Scientist: The target is a SUF system NifU family Fe-S cluster assembly protein from Microbacteriaceae.

Target sequence: MSRQDLRNLYQDVLVDHSHERHGYGLLEDPTAESHGINRSCGDEITLHIRAGDGVIESVGWTGHGCAISQASASMLSDIVAGLTRDECTRCLDRFRSMLQSRGKDDGDEELLGDAVALSGVSLYPPRINCAMLAWTALEDGLTRIDA

Starting minibinder: SLRAGGVEIDAEYEDDDTVRVRVTVRLDLADDAYNEVFYNFLDVRDPDGRALPVDVDREIDGDRLTMTFTFDIPARDATEDYLRQLFAQVAAIQ

Computed backbone of the complex, before any changes:
């Protein structure tokens, strides 16, 4: 697969997630609720986490945001299902590191799954906040279930 | 419709209350600008500043890339001023 083919694939994965919006919709009986706000544009997310037996069972989310923020929330929803809190934190730290890499870190598909498709966002600083929105809400949400 | 420099914007009624806006950008595949257009134009907003769902279609023909961004807005928001501002936003990337 050429470099151009990989770039095209990642863009298609991003677009597909922005439409499919995995995990969209608030949960009936969440363990925690957290909120994310991108203060530069006013975009918001509400994130529900359902956790039990030491693992995240599922997440649900709603909010307004650009296609990158929607795709990122969709990817996050797939990744965290079945993970422990520590595993979620590792994913979050890895994702943040990829986005701060200025194009030098293509991520780790074993840990991040489809979210590696957002690696190109690290070259476009205004879009980094879009990609991080759901993950900052996750970070806050994880602290709420730790109490 | 608006057209200049490889950018075309069309707006059509989908129903009495909804206008479908289509932004078409034609670029050379060797031009790094296409990634910048892709990542930045995924943030399409209505006049109140709320992000809109956008559908992206990409077509490659030889060295040429055509990207089409499609989204719906309320008909009351589909003003000449809105479309001109949208065009200016896209043109500024190039």
């Amino acid at each position: 697969m050429s470099r151009q083919d990989l770039r095209n694939l990642y863009q298609d994965v991003l677009v597909d997630h922005s439409h499919e919006r995995h995990g969209y919709g608030l949960l009936e009986d969440p363990t925690a609720e957290s909120h994310g706000i991108n203060r530069s544009c006013g975009d918001e997310i509400t994130l529900h986490i359902r956790a039990g037996d030491g693992v995240i069972e599922s997440v649900g989310w709603t909010g307004h945001g650009c296609a990158i923020s929607q795709a990122s929330a969709s990817m996050l929803s797939d990744i965290v299902a079945g993970l422990t809190r520590d595993e979620c934190t590792r994913c979050l730290d890895r994702f943040r590191s990829m986005l701060q890499s200025r194009g030098k870190d293509d991520g780790d598909e074993e840990l991040l799954g489809d979210a590696v498709a957002l690696s190109g966002v690290s070259l476009y600083p205004p879009r980094i906040n879009c990609a991080m929105l759901a993950w900052t809400a996750l970070e806050d949400g994880l602290t709420r279930i730790d109490a | 419709s608006l057209r200049a420099g490889g950018v075309e914007i069309d707006a059509e009624y989908e129903d009495d209350d909804t206008v479908r806006v289509r932004v078409t950008v034609r670029l050379d595949l060797a031009d790094d600008a296409y990634n910048e257009v892709f990542y930045n134009f995924l943030d399409v907003r209505d006049p109140d500043g709320r992000a809109l769902p956008v559908d992206v279609d990409r077509e490659i023909d030889g060295d040429r890339l055509t990207m089409t961004f499609t989204f719906d807005i309320p008909a009351r928001d589909a003003t000449e001023d809105y479309l001109r501002q949208l065009f200016a936003q896209v043109a500024a990337i190039q």

All structures and binding outcomes here are computed predictions, not measurements.

Would the binder mutations F38->Y, R45->D and D55->L make it better?

Colleague: Probably not; it looks far worse. In the starting design, F38 in the binder's first helix rests against target Q11 and V15, and strand residue D55 hydrogen-bonds to target H19. Loop residue R45 touches target C41 and forms a salt bridge with target D43, which an aspartate might repel. The variant cannot be placed reliably, so its contacts are unknown.

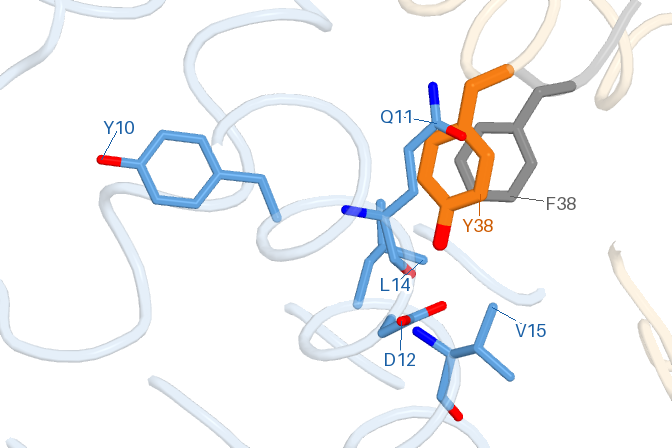
F38->Y overlaid on the earlier pose near target Q11, L14 and V15, with the old side chain gray, the new one orange and target residues blue. Dashes in these pictures mark polar contacts in a single prediction; some don't hold up in repeat predictions, and the text doesn't count them.

Scientist: Would you expect L42->W with V54->L to destabilise the complex?

Colleague: Yes, it is likely destabilised. Binder L42, in the first helix, nestles against target L14, A67 and I68, with a backbone hydrogen bond to A67. Tryptophan also reaches target V15 and S18 but loses that bond, perhaps because it is too bulky. The binder's backbone bond to target H19 moves from loop position 54 to V56.

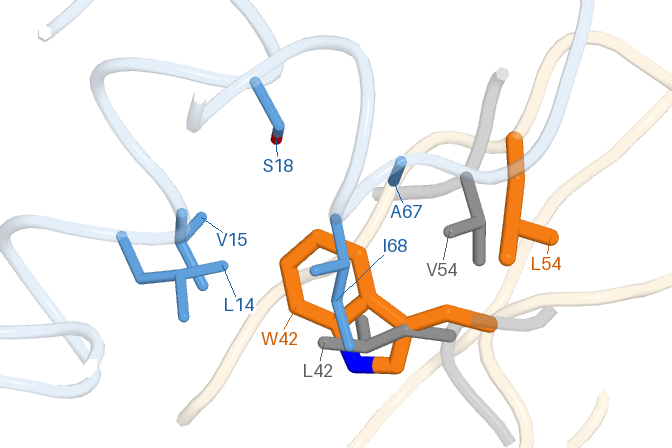
L42->W and V54->L, with target L14, V15, S18, A67 and I68.

Scientist: Does E36->R with R45->A improve binding?

Colleague: No, a large regression is predicted, with no dependable pose. Binder E36, in the first helix, normally lies against target Y124, and arginine reverses its charge. Alanine at 45 cannot form the salt bridge to target D43. Either change could be responsible.

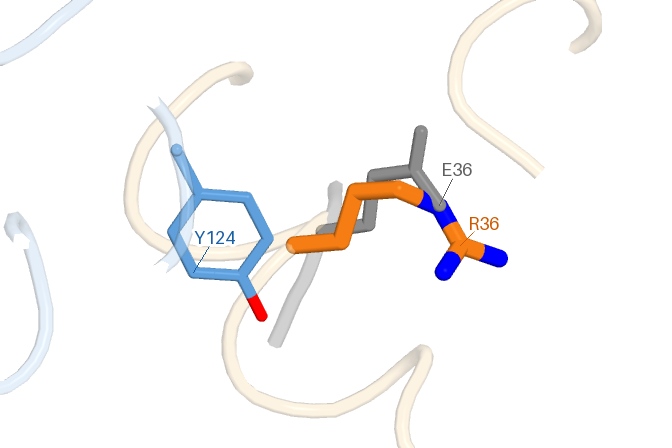
E36->R, with target Y124.

Scientist: Is N35->E with R58->K harmful or helpful?

Colleague: Helpful, the predictions say, and both mutations enter the working design. Binder helix residue 35 trades a hydrogen bond to target Q11 for packing and a salt bridge with target R7. On the binder's strand, K58 keeps arginine's links to target Q11 and D12 but loses N8. The new charge pair is a plausible source of the gain, though it is not tested alone.

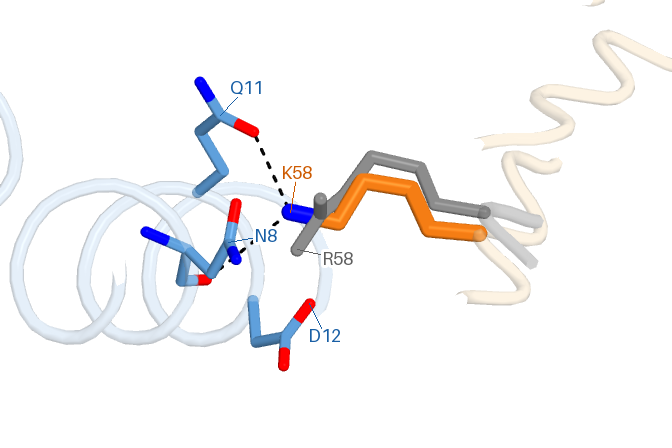
R58->K, with target N8, Q11 and D12.

Scientist: Where does Y34->L with E36->F land relative to the working design?

Colleague: About on par in the predictions, so neither is kept. Binder helix residue Y34 hydrogen-bonds to target Q11 in the working design, whereas leucine only grazes target R7 and Q11. F36 lies against target Y124 as glutamate did. Both positions may be tolerant, or the effects may cancel.

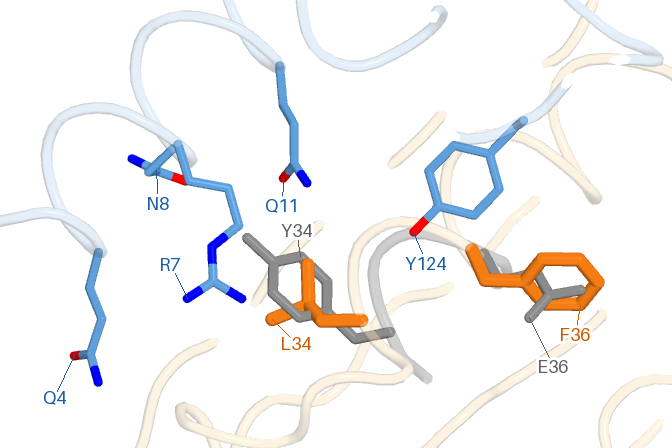
Y34->L and E36->F, with target Q4, R7, N8, Q11 and Y124.

Scientist: Which way does binding move with D32->Y and D43->E?

Colleague: Sharply downward, as modelled. Binder loop residue 32 loses only a faint touch on target Y124. The binder's own D43, also in a loop, touches target C66 and forms a salt bridge with R127, but glutamate holds neither. Binder L42 also loses target L14 and its bond to A67. Glutamate keeps the charge, so side-chain length may matter here.

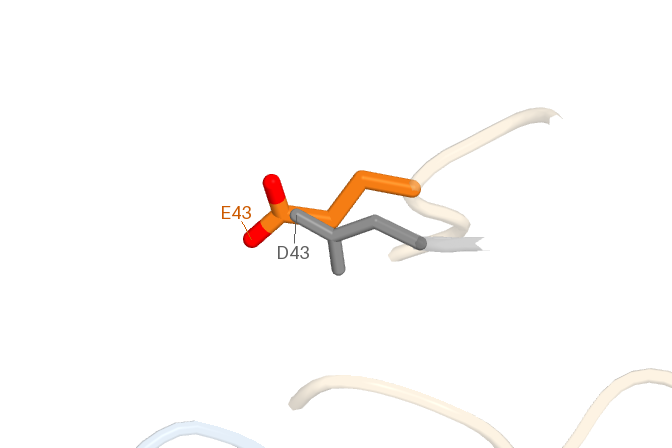
D43->E, with the old binder overlaid on the new pose and no target residue near enough to draw.

Scientist: Would E35->D with K58->R make the binder better?

Colleague: Probably not; it looks worse. Binder D35 still pairs with target R7 and adds a hydrogen bond to Q11. Binder R58 regains target N8 while keeping Q11 and D12. These contacts don't explain the decline.

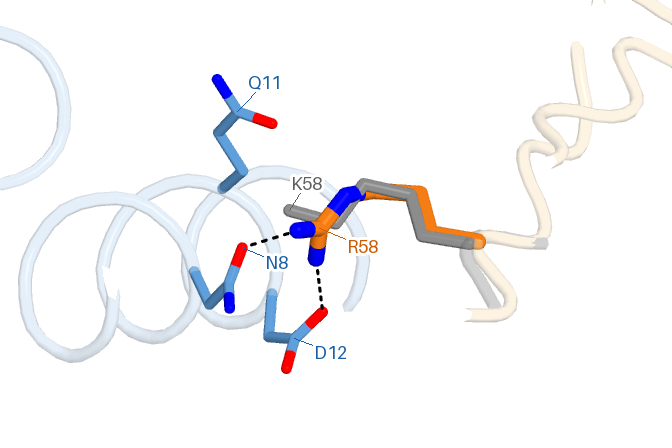
K58->R, with target N8, Q11 and D12.

Scientist: Would you expect L42->V with R45->H to destabilise the complex?

Colleague: Yes, probably severely, and no trustworthy pose emerges. Valine is shorter than leucine and may not fill the space by target L14, A67 and I68. Histidine is shorter than arginine and mostly neutral, so it should be a poor partner for target D43.

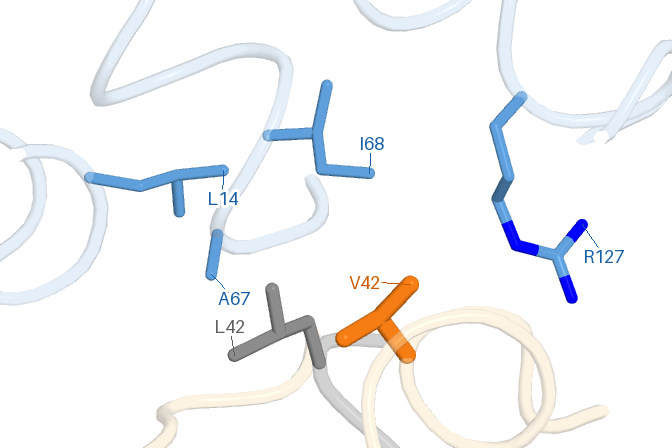
L42->V, with target L14, A67, I68 and R127.

Scientist: Is K58->R with Q85->R an improvement?

Colleague: Yes, a predicted improvement, and both join the working design. Binder R58 adds packing and a hydrogen bond to the backbone of target N8, retaining Q11 and D12. Position 85, in the binder's second helix, has no lasting target contact before or after. Elsewhere, binder Y39 gains target I68 and V121, and binder N40 bonds to target R127. Since K58->R fared worse alongside E35->D, the accompanying mutation seems to matter.

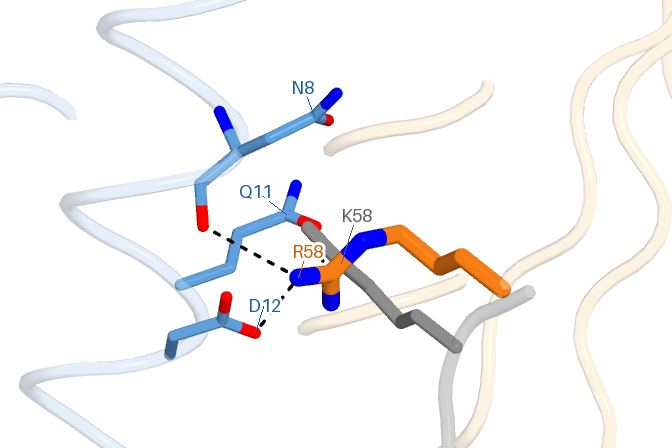
K58->R, with target N8, Q11 and D12.

Scientist: Is Y13->R with E36->G harmful or helpful?

Colleague: Very harmful, by prediction. Binder strand position 13 makes no stable target contact with either residue. G36 only brushes target Y124, and the binder's hydrogen bonds from Y39 to target V121 and from N40 to target R127 disappear. Glycine removes a packing surface and may loosen the helix, although R13 could disturb the fold too.

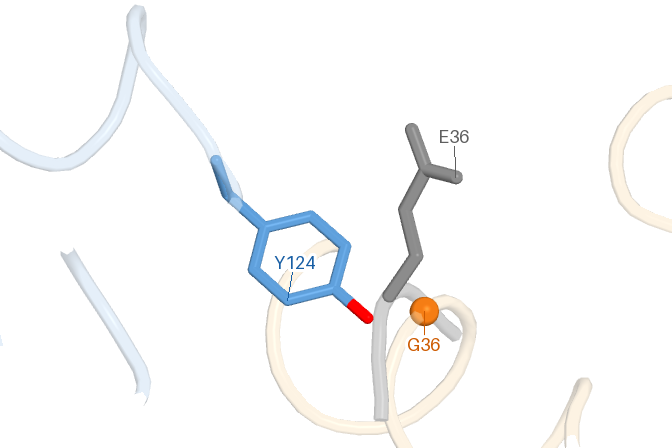
E36->G, with target Y124.

Scientist: Where does L42->N with D55->E land?

Colleague: Far below the working design in predicted binding. Binder N42 retains target I68 but loses L14 and A67, backbone bond included. Binder E55 touches target H19 without aspartate's hydrogen bond. A polar amide probably suits the nonpolar patch around position 42 poorly, but both losses could contribute.

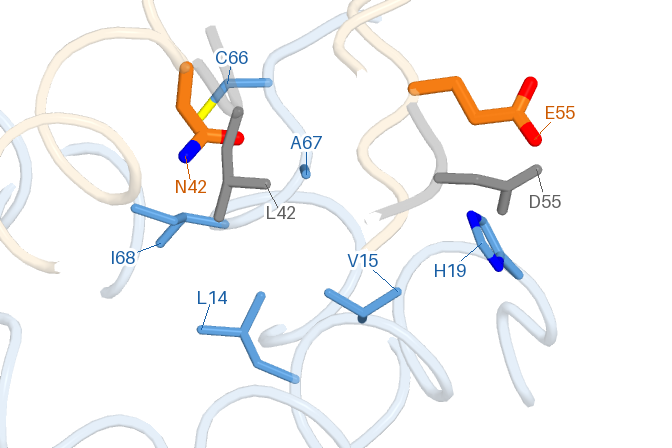
L42->N and D55->E, with target L14, V15, H19, C66, A67 and I68.

Scientist: Which way does binding go with E36->Q, R45->E and D55->N?

Colleague: The prediction falls steeply. Binder Q36 still lies against target Y124, but N55 scarcely reaches target H19, and E45 lets go of target C41 and D43. Replacing a positive charge with a negative one beside that aspartate is a likely culprit, though not an isolated one.

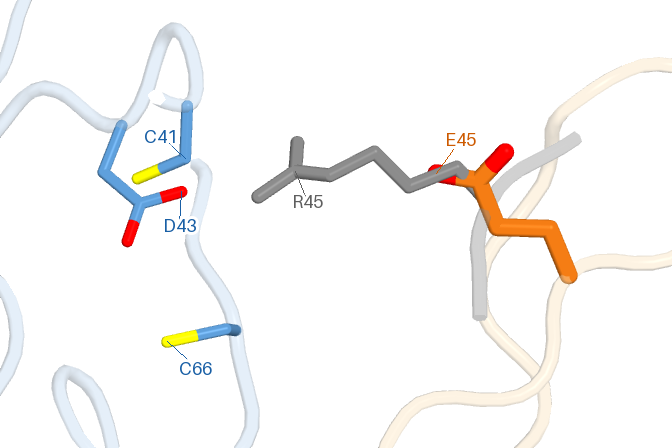
R45->E, with target C41, D43 and C66.

Scientist: Would Y34->N with R45->A make the binder better?

Colleague: Probably not; it looks worse. Binder Y34 now only skims target R7 and Q11, and asparagine loses even that. A45 gives up target C41 and the salt bridge, while binder L42 loses target L14 and its bond to A67. This suggests that R45 helps seat the neighbouring helix.

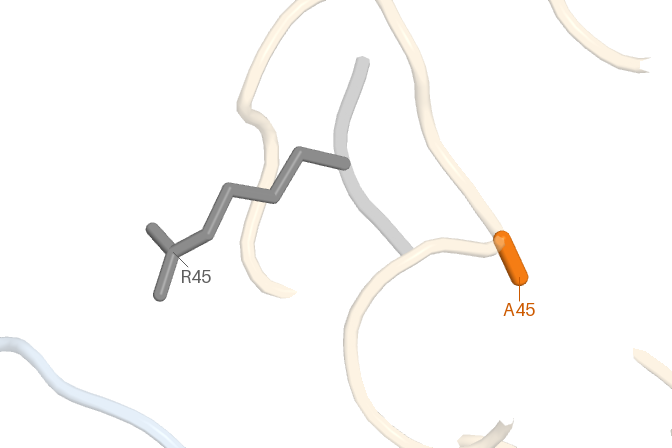
R45->A, with the old binder overlaid on the new pose and no target residue near enough to draw.

Scientist: Would you expect L42->V with V56->R to destabilise the complex?

Colleague: Yes, it is likely much less stable. Of leucine's target partners, binder V42 keeps only I68. Binder strand residue 56 exchanges nonpolar packing on target V15 for a hydrogen bond to Q11 and a salt bridge with D12. Binder R58 already serves those residues in the working design, so the new polar contacts may be poor compensation.

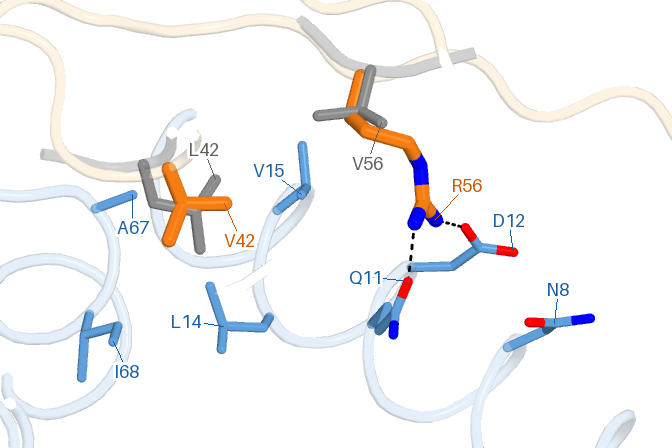
L42->V and V56->R, with target N8, Q11, D12, L14, V15, A67 and I68.

Scientist: Does the variant with D32->E, L42->H and R50->M improve binding?

Colleague: No, the model shows a large regression, and the binder shifts position. Binder H42 touches target C66, A67 and I68 but lacks L14 and the backbone bond. In the binder's loops, M50 loses arginine's packing and hydrogen bond with target H64, and E32 loses a slight contact with target Y124. The shift makes blame hard to assign.

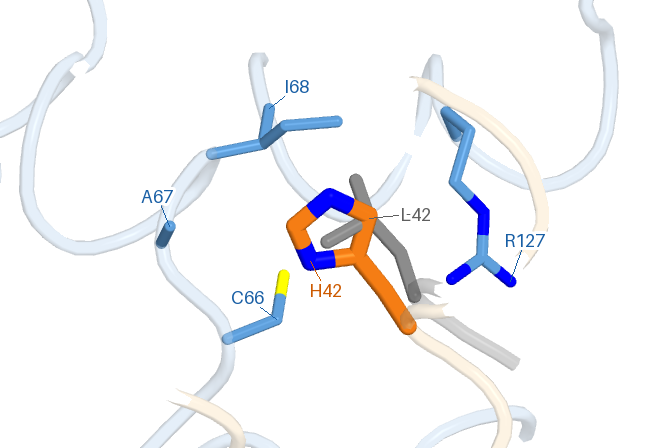
L42->H, with the old binder overlaid on the new pose, beside target C66, A67, I68 and R127.

Scientist: Is F38->M with R45->A harmful or helpful?

Colleague: Apparently very harmful, as computed. Binder M38 keeps target Q11 but loses V15, perhaps because a flexible chain covers less of the target's helix than a ring does. A45 again lacks target C41 and D43, and binder Y39 loses target G120 and its hydrogen bond to V121.

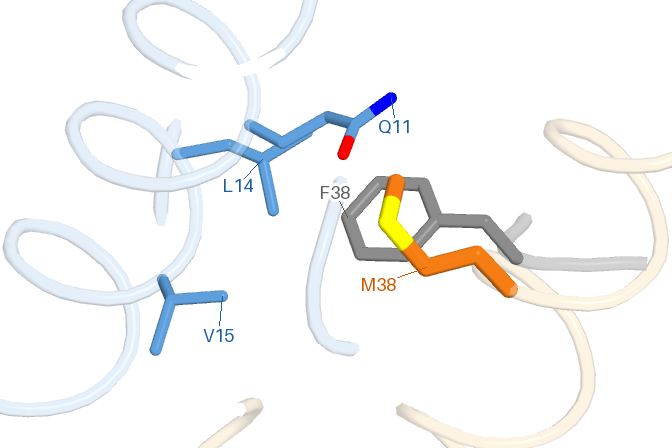
F38->M, with target Q11, L14 and V15.

Scientist: Where does the variant with I9->L, F41->M and M67->W land?

Colleague: Above the working design in the predictions, so all three are kept. Binder strand position 9 and helix position 41 make no lasting target contact before or after. On another binder strand, W67 reaches target Q11, which methionine did not. Binder F38 also gains target L14, although the hydrogen bonds from binder Y39 and N40 vanish. The large ring may extend the interface, but internal repacking could contribute too.

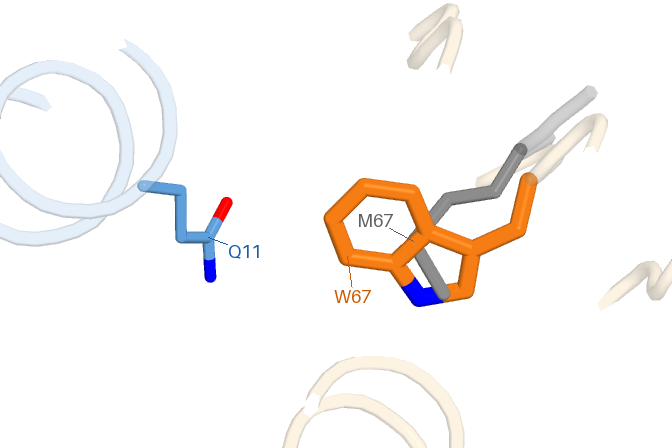
M67->W, with target Q11.

Scientist: Which design is best overall?

Colleague: That last variant, which is predicted to bind far better than the start and has a confidently modelled interface. It carries I9->L, N35->E, F41->M, M67->W and Q85->R, with position 58 back to arginine.

Final sequence: SLRAGGVELDAEYEDDDTVRVRVTVRLDLADDAYEEVFYNMLDVRDPDGRALPVDVDREIDGDRLTWTFTFDIPARDATEDYLRRLFAQVAAIQ

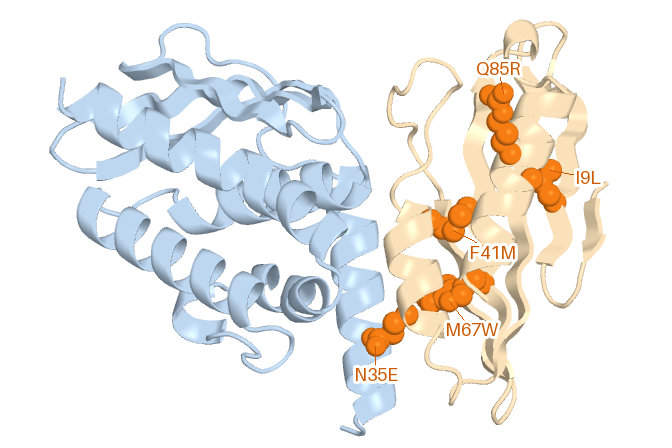
The final complex, with the target pale blue, the binder pale orange and side chains that differ from the start as orange spheres.

Scientist: What does this target want from a binder?

Colleague: The predictions favor a nonpolar centre ringed by matched charges. On the binder, that means leucine at 42 against target L14, A67 and I68, phenylalanine at 38 and valine at 56 against target V15, and tyrosine at 39 along target G120, V121 and Y124.

Around that centre, they favor binder R45 facing target D43, binder D43 facing target R127, binder E35 facing target R7, and binder R58 facing target D12, where lysine is also workable. Binder R50 and D55 hydrogen-bond to target H64 and H19, and binder W67 adds packing on target Q11. Binder positions 34 and 36 look more flexible, having accepted leucine and phenylalanine together.

They disfavor replacing binder R45, putting a shorter, bulkier or polar side chain at 42, lengthening binder D43, or placing glycine at 36. Because mutations always come in groups, these preferences are inferences, best supported at 42 and 45, where every variant tried is predicted to bind less well.